# A nanobody against a VapC family ribonuclease

The starting design was a 115-residue nanobody whose three CDR loops and neighbouring framework lay against a largely helical face of its target, a VapC toxin family PIN domain ribonuclease from an unclassified Chloroflexota bacterium. Every structure and binding outcome described here came from computation, and none was measured.

Target: MQCCNRGPKVIYLDTSALVKRYVEERGSEIIHTFFEKEEGKFTAKIAYVEALAAFSRRRREGGISGNDYVSLCHLFESEWETYMDIVELTDEVLKATRRLIDSYPLRGLDAIHLASALLIRDKTREEITFICSDKNLLDAA

Starting nanobody: QVQLVESGGGLVQAGGSLRLSCAASGFTSDSYTIAWYRQAPGKEREWVAAIAWSTGKTKYADSVKGRFTISRDNAKNTVYLQMNSLKPEDTAVYYCYVFYRRQYWGQGTQVTVSA

Structure prediction before any mutation:
């Protein structure tokens, strides 16, 4: 049988993956395909601040123009509200980060992303593809 | 490949109305956002309104809420900006913008609102 697809797949993007939609770099082509599909897209609320900081840093370094920076920020905010499902930073997430940091060499923000993804998997009972570019974070997942 | 064609600009008296159009083509999916920006002489380019193509959800800058309406016509792949109750401070070149893997800008259409 040629049809191998079930219902929509759910993905979780950490900030590094999310930024690749808006700024072309290695791996962006894969991220574009995820946004062109009608799959559920999750991230942690901290990704909002992290992504905007990344855009601001690129502008300061001369990698994007002032007009492009303004348009990227507005695009990101619009898509944040339209296409993204946001995992809140709850006490439950924080408790999970403690166990993850005990077990794996994770930076704090990476632990928040992984904990958020695991919480969504547990609550929805869905298969979740975790998208990131950090080897330590990917290995822990 | 992606092409944006704006039209509908012109001269109008304060309190009047104009309708801008942006015909967009060259997409292979409908998961993208189209927006309007404007730039007055000597000022930074300013975001005005956006519409998510697939959902029809809209968002507006505070300075235009209640006066401007962004809408779409799926059959024509066209986005409209209905501008009502125009003020002299709305005078600017209006640009259609789309993000589809990268940013694309139209050439702009002039809107002039006289007192």
């Amino acid at each position: 049988m040629q049809c191998c697809n079930r219902g929509p797949k759910v993905i979780y993007l950490d900030t590094s993956a999310l930024v690749k939609r808006y700024v072309e770099e290695r791996g962006s082509e894969i991220i574009h395909t995820f946004f062109e599909k009608e799959e559920g897209k999750f991230t942690a609320k901290i990704a909002y601040v992290e992504a905007l900081a990344a855009f601001s840093r690129r502008r300061r370094e001369g990698g994007i123009s002032g007009n492009d920076y303004v348009s990227l920020c507005h695009l990101f905010e619009s898509e944040w509200e339209t296409y993204m499902d946001i995992v809140e930073l709850t006490d439950e997430v924080l408790k999970a980060t403690r166990r993850l940091i005990d077990s794996y060499p994770l930076r704090g923000l990476d632990a928040i992303h992984l904990a958020s993804a695991l919480l969504i998997r547990d609550k929805t009972r869905e298969e979740i593809t975790f998208i990131c570019s950090d080897k330590n974070l990917l290995d822990a997942a | 490949q992606v092409q944006l064609v704006e039209s509908g600009g012109g001269l109008v008296q304060a309190g009047g109305s104009l309708r801008l159009s942006c015909a967009a083509s060259g997409f292979t999916s409908d998961s993208y956002t189209i927006a309007w920006y404007r730039q007055a002489p000597g000022k930074e380019r300013e975001w005005v309104a956006a519409i998510a193509w697939s959902t029809g959800k809209t968002k507006y800058a505070d300075s235009v809420k209640g006066r401007f309406t962004i809408s779409r016509d799926n059959a024509k792949n066209t986005v409209y900006l209905q501008m009502n109750s125009l003020k002299p401070e709305d005078t600017a070149v209006y640009y259609c913008y789309v993000f589809y893997r990268r940013q694309y800008w139209g050439q702009g259409t002039q809107v002039t609102v006289s007192a």

Residues are numbered sequentially along each chain, not by an antibody scheme. The binder's CDR1 met target Phe35 and Glu36, while CDR2 reached target Glu81, Thr82 and Tyr83. CDR3 spanned the target from Arg21, His32 and Glu36 to Asp68, Ser71 and Leu75. From the framework, Tyr37 and Trp105 rested on target Ser71, and Trp47 on target His74.

## CDR1

The run began with Ile34Ala, at a binder residue that had no stable contact with the target. This edit was predicted to strengthen binding greatly, and the variant became the best design so far. Ala34 made no contact either, but neighbouring Thr33 now packed on target Leu75 and hydrogen-bonded to Glu79. Binder Ser31 gained packing on target Glu36, while binder Tyr97 lost it on Ser71. The effect was probably indirect, with a smaller side chain letting CDR1 settle differently.

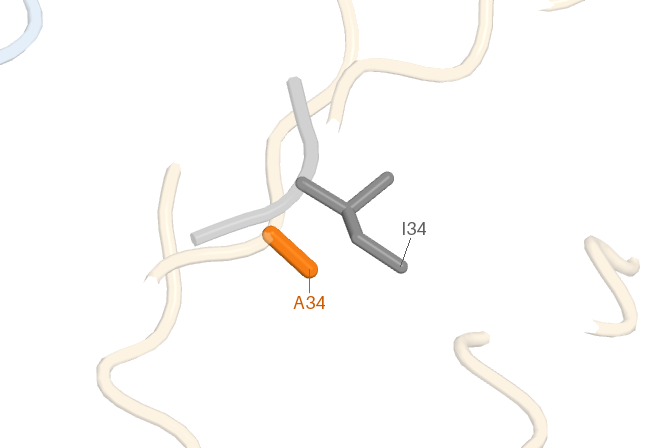
Ile34Ala, with the old side chain gray and the new one orange; target residues, blue in these close-ups, are too distant to appear here. Here and below, any dashes link polar atoms that lie close in one sampled model; the text follows the consensus of the predictions, so the two can differ.

## CDR3

Arg101Ser removed a binder side chain that packed on target His32 and formed a salt bridge with Glu36. The prediction was strongly damaging, and the nanobody could no longer be placed with confidence. Serine presumably lacked both the reach and the charge for this acidic patch.

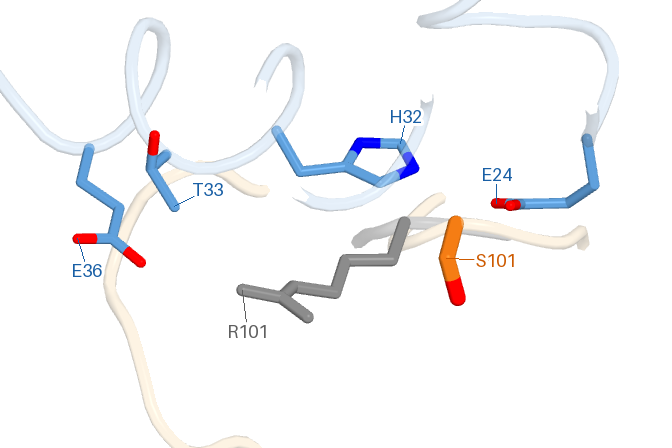
Arg101Ser with target Glu24, His32, Thr33 and Glu36.

Next door, Tyr100Arg replaced a residue that only grazed target Glu36. It was predicted to be tolerated, with no real gain, and was not kept. Arg100 formed a salt bridge with Glu36 while binder Ser29 lost its packing there, so one contact may have offset the other.

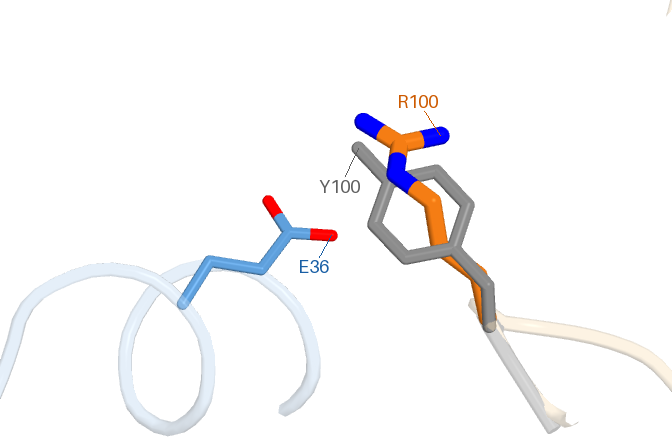
Tyr100Arg with target Glu36.

Phe99Met changed the binder ring that lay against target Arg21, Tyr22 and Leu75. Predicted binding weakened sharply, and no reliable pose emerged. Methionine is hydrophobic too, so the site seemed to need something more, perhaps a flat, rigid ring.

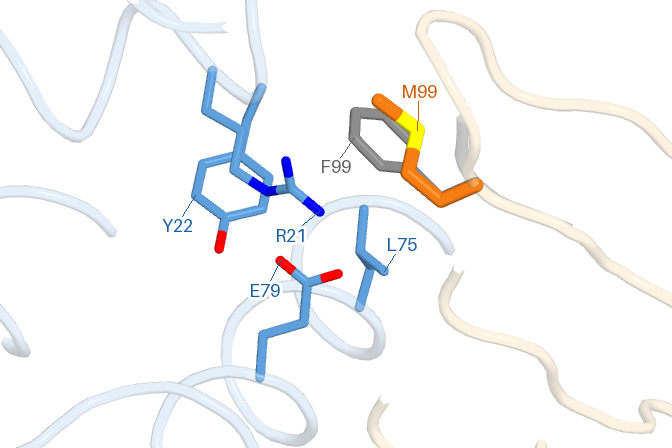
Phe99Met, overlaid on the earlier pose, with target Arg21, Tyr22, Leu75 and Glu79.

Tyr100Phe took the hydroxyl off the tyrosine at the edge of target Glu36. Predicted binding was essentially unchanged, and the edit was left behind. Phe100 packed on Glu36, but the hydroxyl and the closer contact both appeared to matter little.

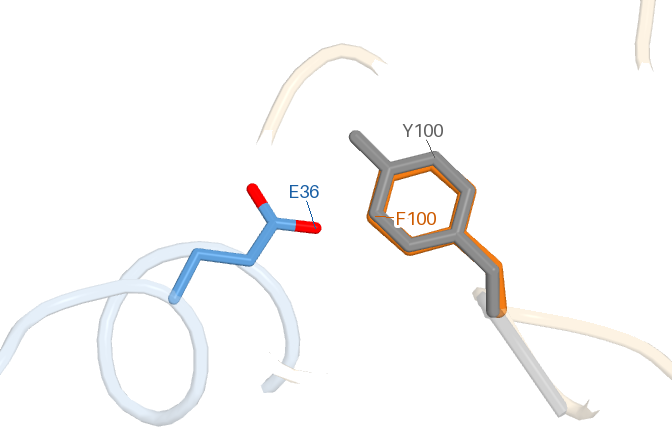
Tyr100Phe with target Glu36.

Phe99Ser put a small polar group in place of the ring on target Arg21, Tyr22 and Leu75. This was predicted to be very damaging. The docking became uncertain, probably because serine could cover little of that surface.

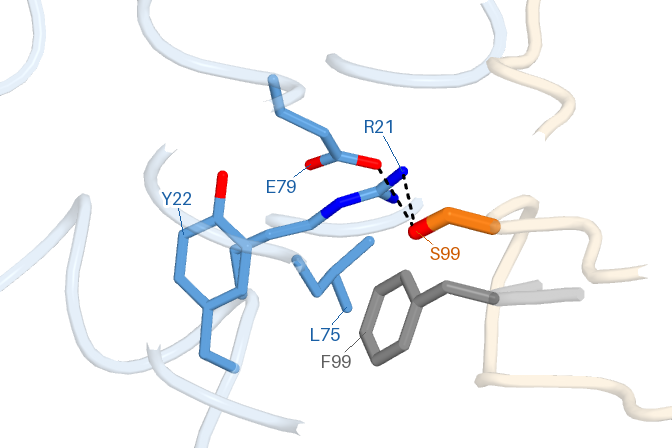
Phe99Ser with target Arg21, Tyr22, Leu75 and Glu79.

## CDR1 and CDR3 around target Leu75

Binder Thr33 packed on target Leu75 and Glu79 and hydrogen-bonded to the latter. Changing it, in Thr33Phe, was predicted to weaken binding severely, and left no dependable pose. A phenyl ring cannot make that hydrogen bond and was probably too large for the space.

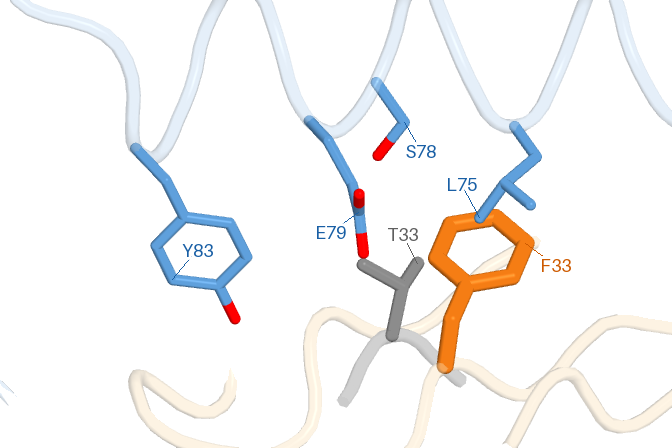
Thr33Phe with target Leu75, Ser78, Glu79 and Tyr83.

Thr33Ile + Phe99Tyr + Tyr100Gln + Arg101Val altered the binder's contacts with target Leu75, Glu79, Arg21, Tyr22, His32 and Glu36 all at once. The combination was predicted to be highly damaging, and its placement was unresolved. Losing the Thr33 hydroxyl and the Arg101 charge could have contributed, but no single edit can be blamed.

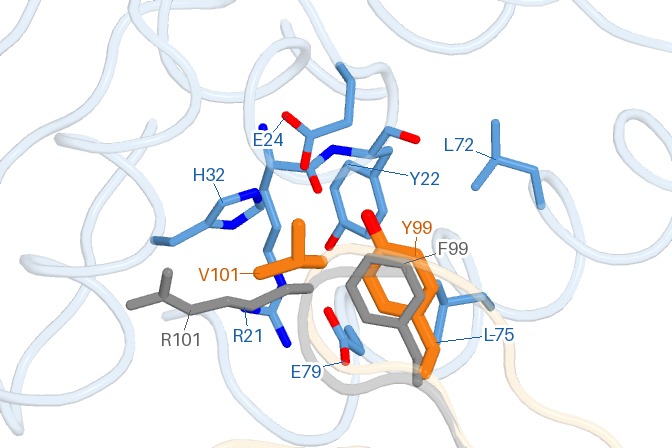
Phe99Tyr + Arg101Val from this variant, overlaid on the earlier pose, with target Arg21, Tyr22, Glu24, His32, Leu72, Leu75 and Glu79.

Phe99Glu swapped the ring on target Arg21, Tyr22 and Leu75 for an acid. A large loss of binding was predicted. The nanobody adopted a different pose, with Glu99 against target Phe42, Asp85, Ile120 and Thr124, close to the like charge of Asp85. As with methionine and serine, the original site seemed to be poorly served without the ring.

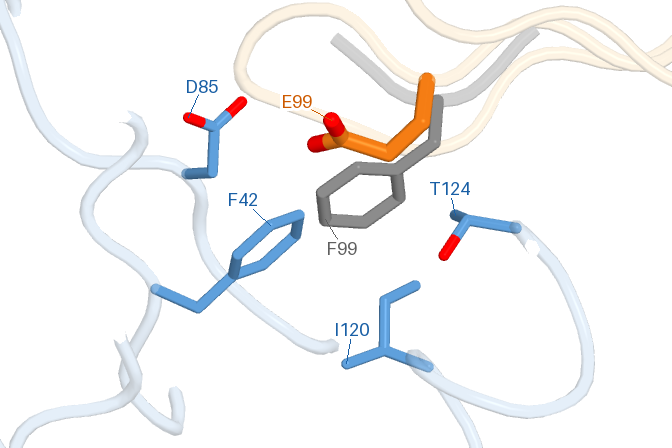
Phe99Glu, with the old binder overlaid on the new pose, beside target Phe42, Asp85, Ile120 and Thr124.

Arg101Asn offered a neutral amide where arginine had engaged target His32 and Glu36. The edit was predicted to weaken binding markedly. Asn101 only brushed target Glu24 and His32, and binder Ser31 traded a hydrogen bond to the Phe35 backbone for one to Arg21. Together with the serine variant, this suggested that polarity could not substitute for a long, positive side chain.

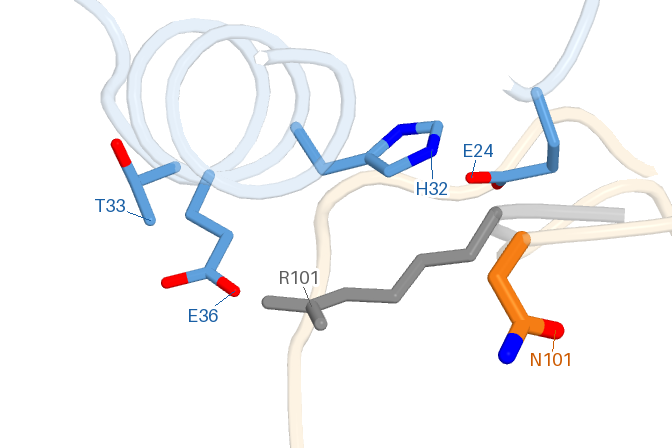
Arg101Asn with target Glu24, His32, Thr33 and Glu36.

## CDR2 and the surface near target Ser71

Ala52Val enlarged a CDR2 residue that rested on target Tyr83. It was predicted to be advantageous, and joined Ile34Ala in the best design so far. Val52 packed on both Thr82 and Tyr83, and binder Gln103 gained contact with target Leu72. The extra methyl groups probably filled spare room, outweighing the loss of binder Tyr32's backbone hydrogen bond to Tyr83 and of Lys59's packing on Glu81.

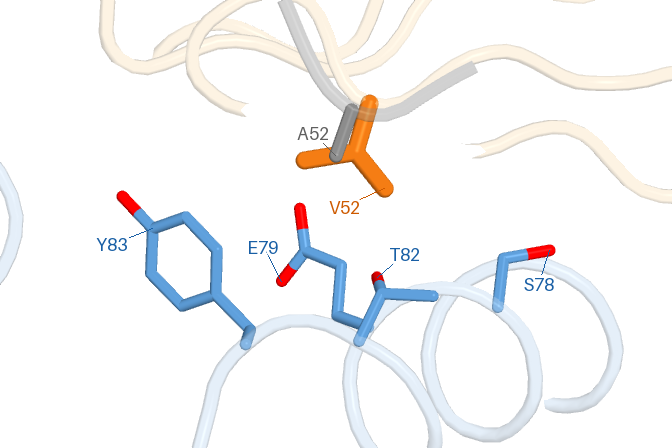
Ala52Val with target Ser78, Glu79, Thr82 and Tyr83.

In CDR3, Tyr97Ile replaced a ring that, in the current design, again lay on target Ser71. Modelled binding became much weaker. Ile97 had no lasting target contact, and binder Gln103 left Leu72 and shifted its hydrogen bond to the backbone of Asp68. The shorter, branched side chain apparently could not reach the helix.

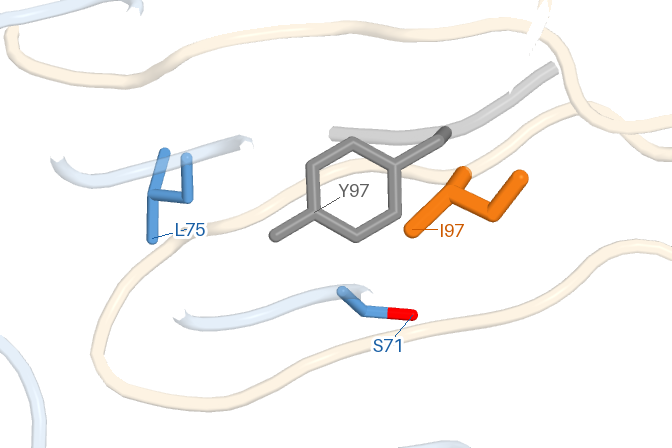
Tyr97Ile with target Ser71 and Leu75.

Tyr32Ala + Trp53Phe + Ser54Ala + Thr55Asn changed two binder aromatics with no stable target contact, plus a serine and a threonine that skimmed target Tyr83 and Thr82, respectively. The set was predicted to strengthen binding, and all four edits entered the best design so far. Ala54 packed on Tyr83, Ala32 and Asn55 made only glancing contacts, and Phe53 made none. Binder Ser29 and Ser31 exchanged packing on target Glu36 for hydrogen bonds, and Ser31 bonded to Arg21 instead of Phe35. The loops may have seated better, though the credit cannot be divided among the edits.

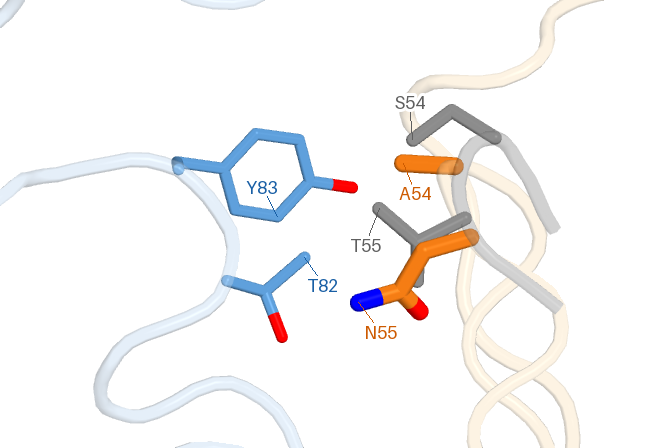
Ser54Ala + Thr55Asn from this variant, with target Thr82 and Tyr83.

Lys59Arg modified a CDR2 residue that hydrogen-bonded to the backbone of target Glu77 and packed on Ser78. The computed effect was neutral, so lysine stayed. Arg59 bonded to Ser78 and the His74 backbone and packed on Glu77 and Ser78, while binder Gln103 lost its bond to the Asp68 backbone. Either long, basic side chain seemed to serve.

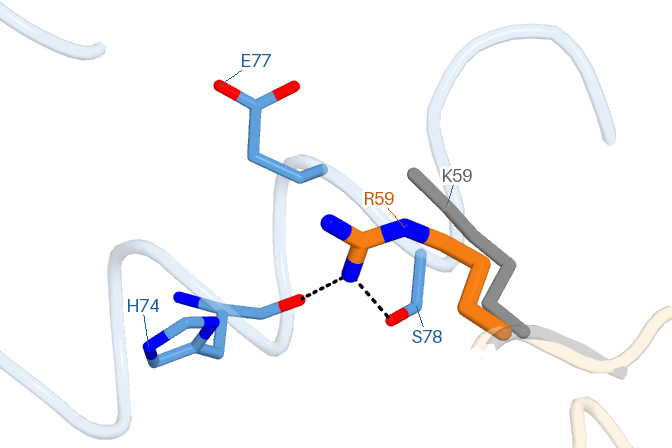
Lys59Arg with target His74, Glu77 and Ser78.

## CDR1 and CDR2 around target Ser78 and Glu79

Thr33Asp placed an acid where the binder's threonine touched target Leu75 and hydrogen-bonded to Glu79. It was predicted to be damaging. Asp33 still packed on both, but like charges now sat close together in place of the hydrogen bond, a likely source of repulsion. Binder Ser29 and Ser31 also lost hydrogen bonds to Glu36, and a new salt bridge from binder Lys59 to target Glu81 did not compensate.

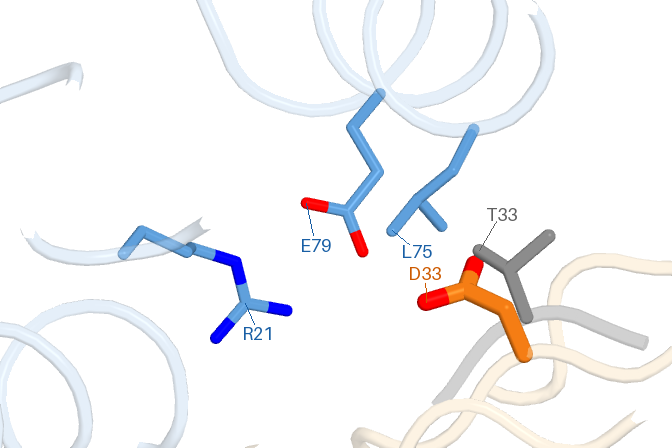
Thr33Asp with target Arg21, Leu75 and Glu79.

Ala50Pro involved a CDR2 residue in marginal contact with target Ser78. The prediction was that it would be tolerated without benefit, and it was not adopted. Pro50 packed on Ser78, and binder Tyr37, Trp47 and Gln103 gained contacts along that helix. Binder Lys59 lost its hold on Glu77 and Ser78, which may have evened the balance.

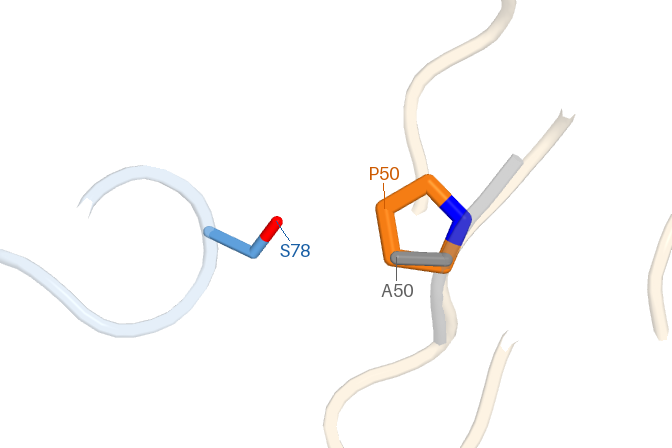
Ala50Pro with target Ser78.

Thr33Ser trimmed a methyl from the binder residue on target Leu75 and Glu79. Predicted binding stayed about level, and threonine was retained. Ser33 gave up the packing but kept the hydrogen bond to Glu79, while contacts shifted around binder Ser31 and Val52. Set beside phenylalanine and aspartate, this pointed to a small hydroxyl-bearing side chain as the main requirement.

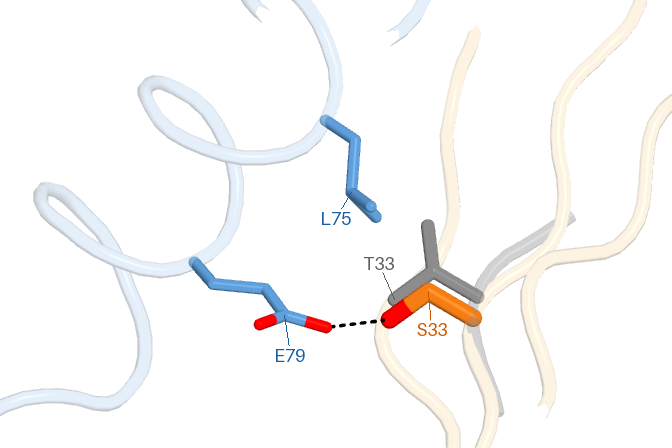
Thr33Ser with target Leu75 and Glu79.

## The whole interface

The best design overall carried Tyr32Ala + Ile34Ala + Ala52Val + Trp53Phe + Ser54Ala + Thr55Asn. Its interface was modelled with confidence, and it was predicted to bind much more strongly than the starting design.

Final nanobody: QVQLVESGGGLVQAGGSLRLSCAASGFTSDSATAAWYRQAPGKEREWVAAIVFANGKTKYADSVKGRFTISRDNAKNTVYLQMNSLKPEDTAVYYCYVFYRRQYWGQGTQVTVSA

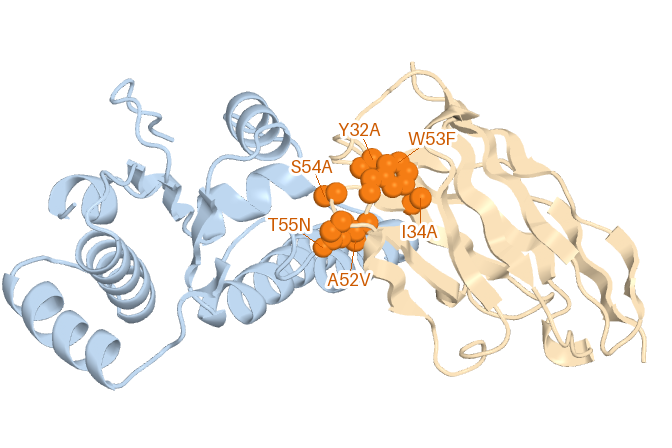
The final complex, with the target pale blue, the binder pale orange and side chains that differ from the start as orange spheres.

The predictions favored keeping three CDR3 side chains: Phe99 against target Arg21, Tyr22 and Leu75, Tyr97 on target Ser71, and Arg101 across target His32 to an acid, which was Glu29 in the final model. In CDR1 they favored threonine or serine at position 33, to bond with target Glu79, and alanine over isoleucine at 34. In CDR2, valine was preferred to alanine at 52, beside target Ser78, Glu79 and Thr82, while the edits at 32 and 53 to 55 were supported only as a group.

Binder positions 50, 59 and 100 accepted the substitutions tried, but their added contacts brought no predicted gain. The changes to avoid, on these predictions, were removing the ring at 97 or 99, putting a short neutral residue at 101, and placing a bulky ring or a negative charge at 33.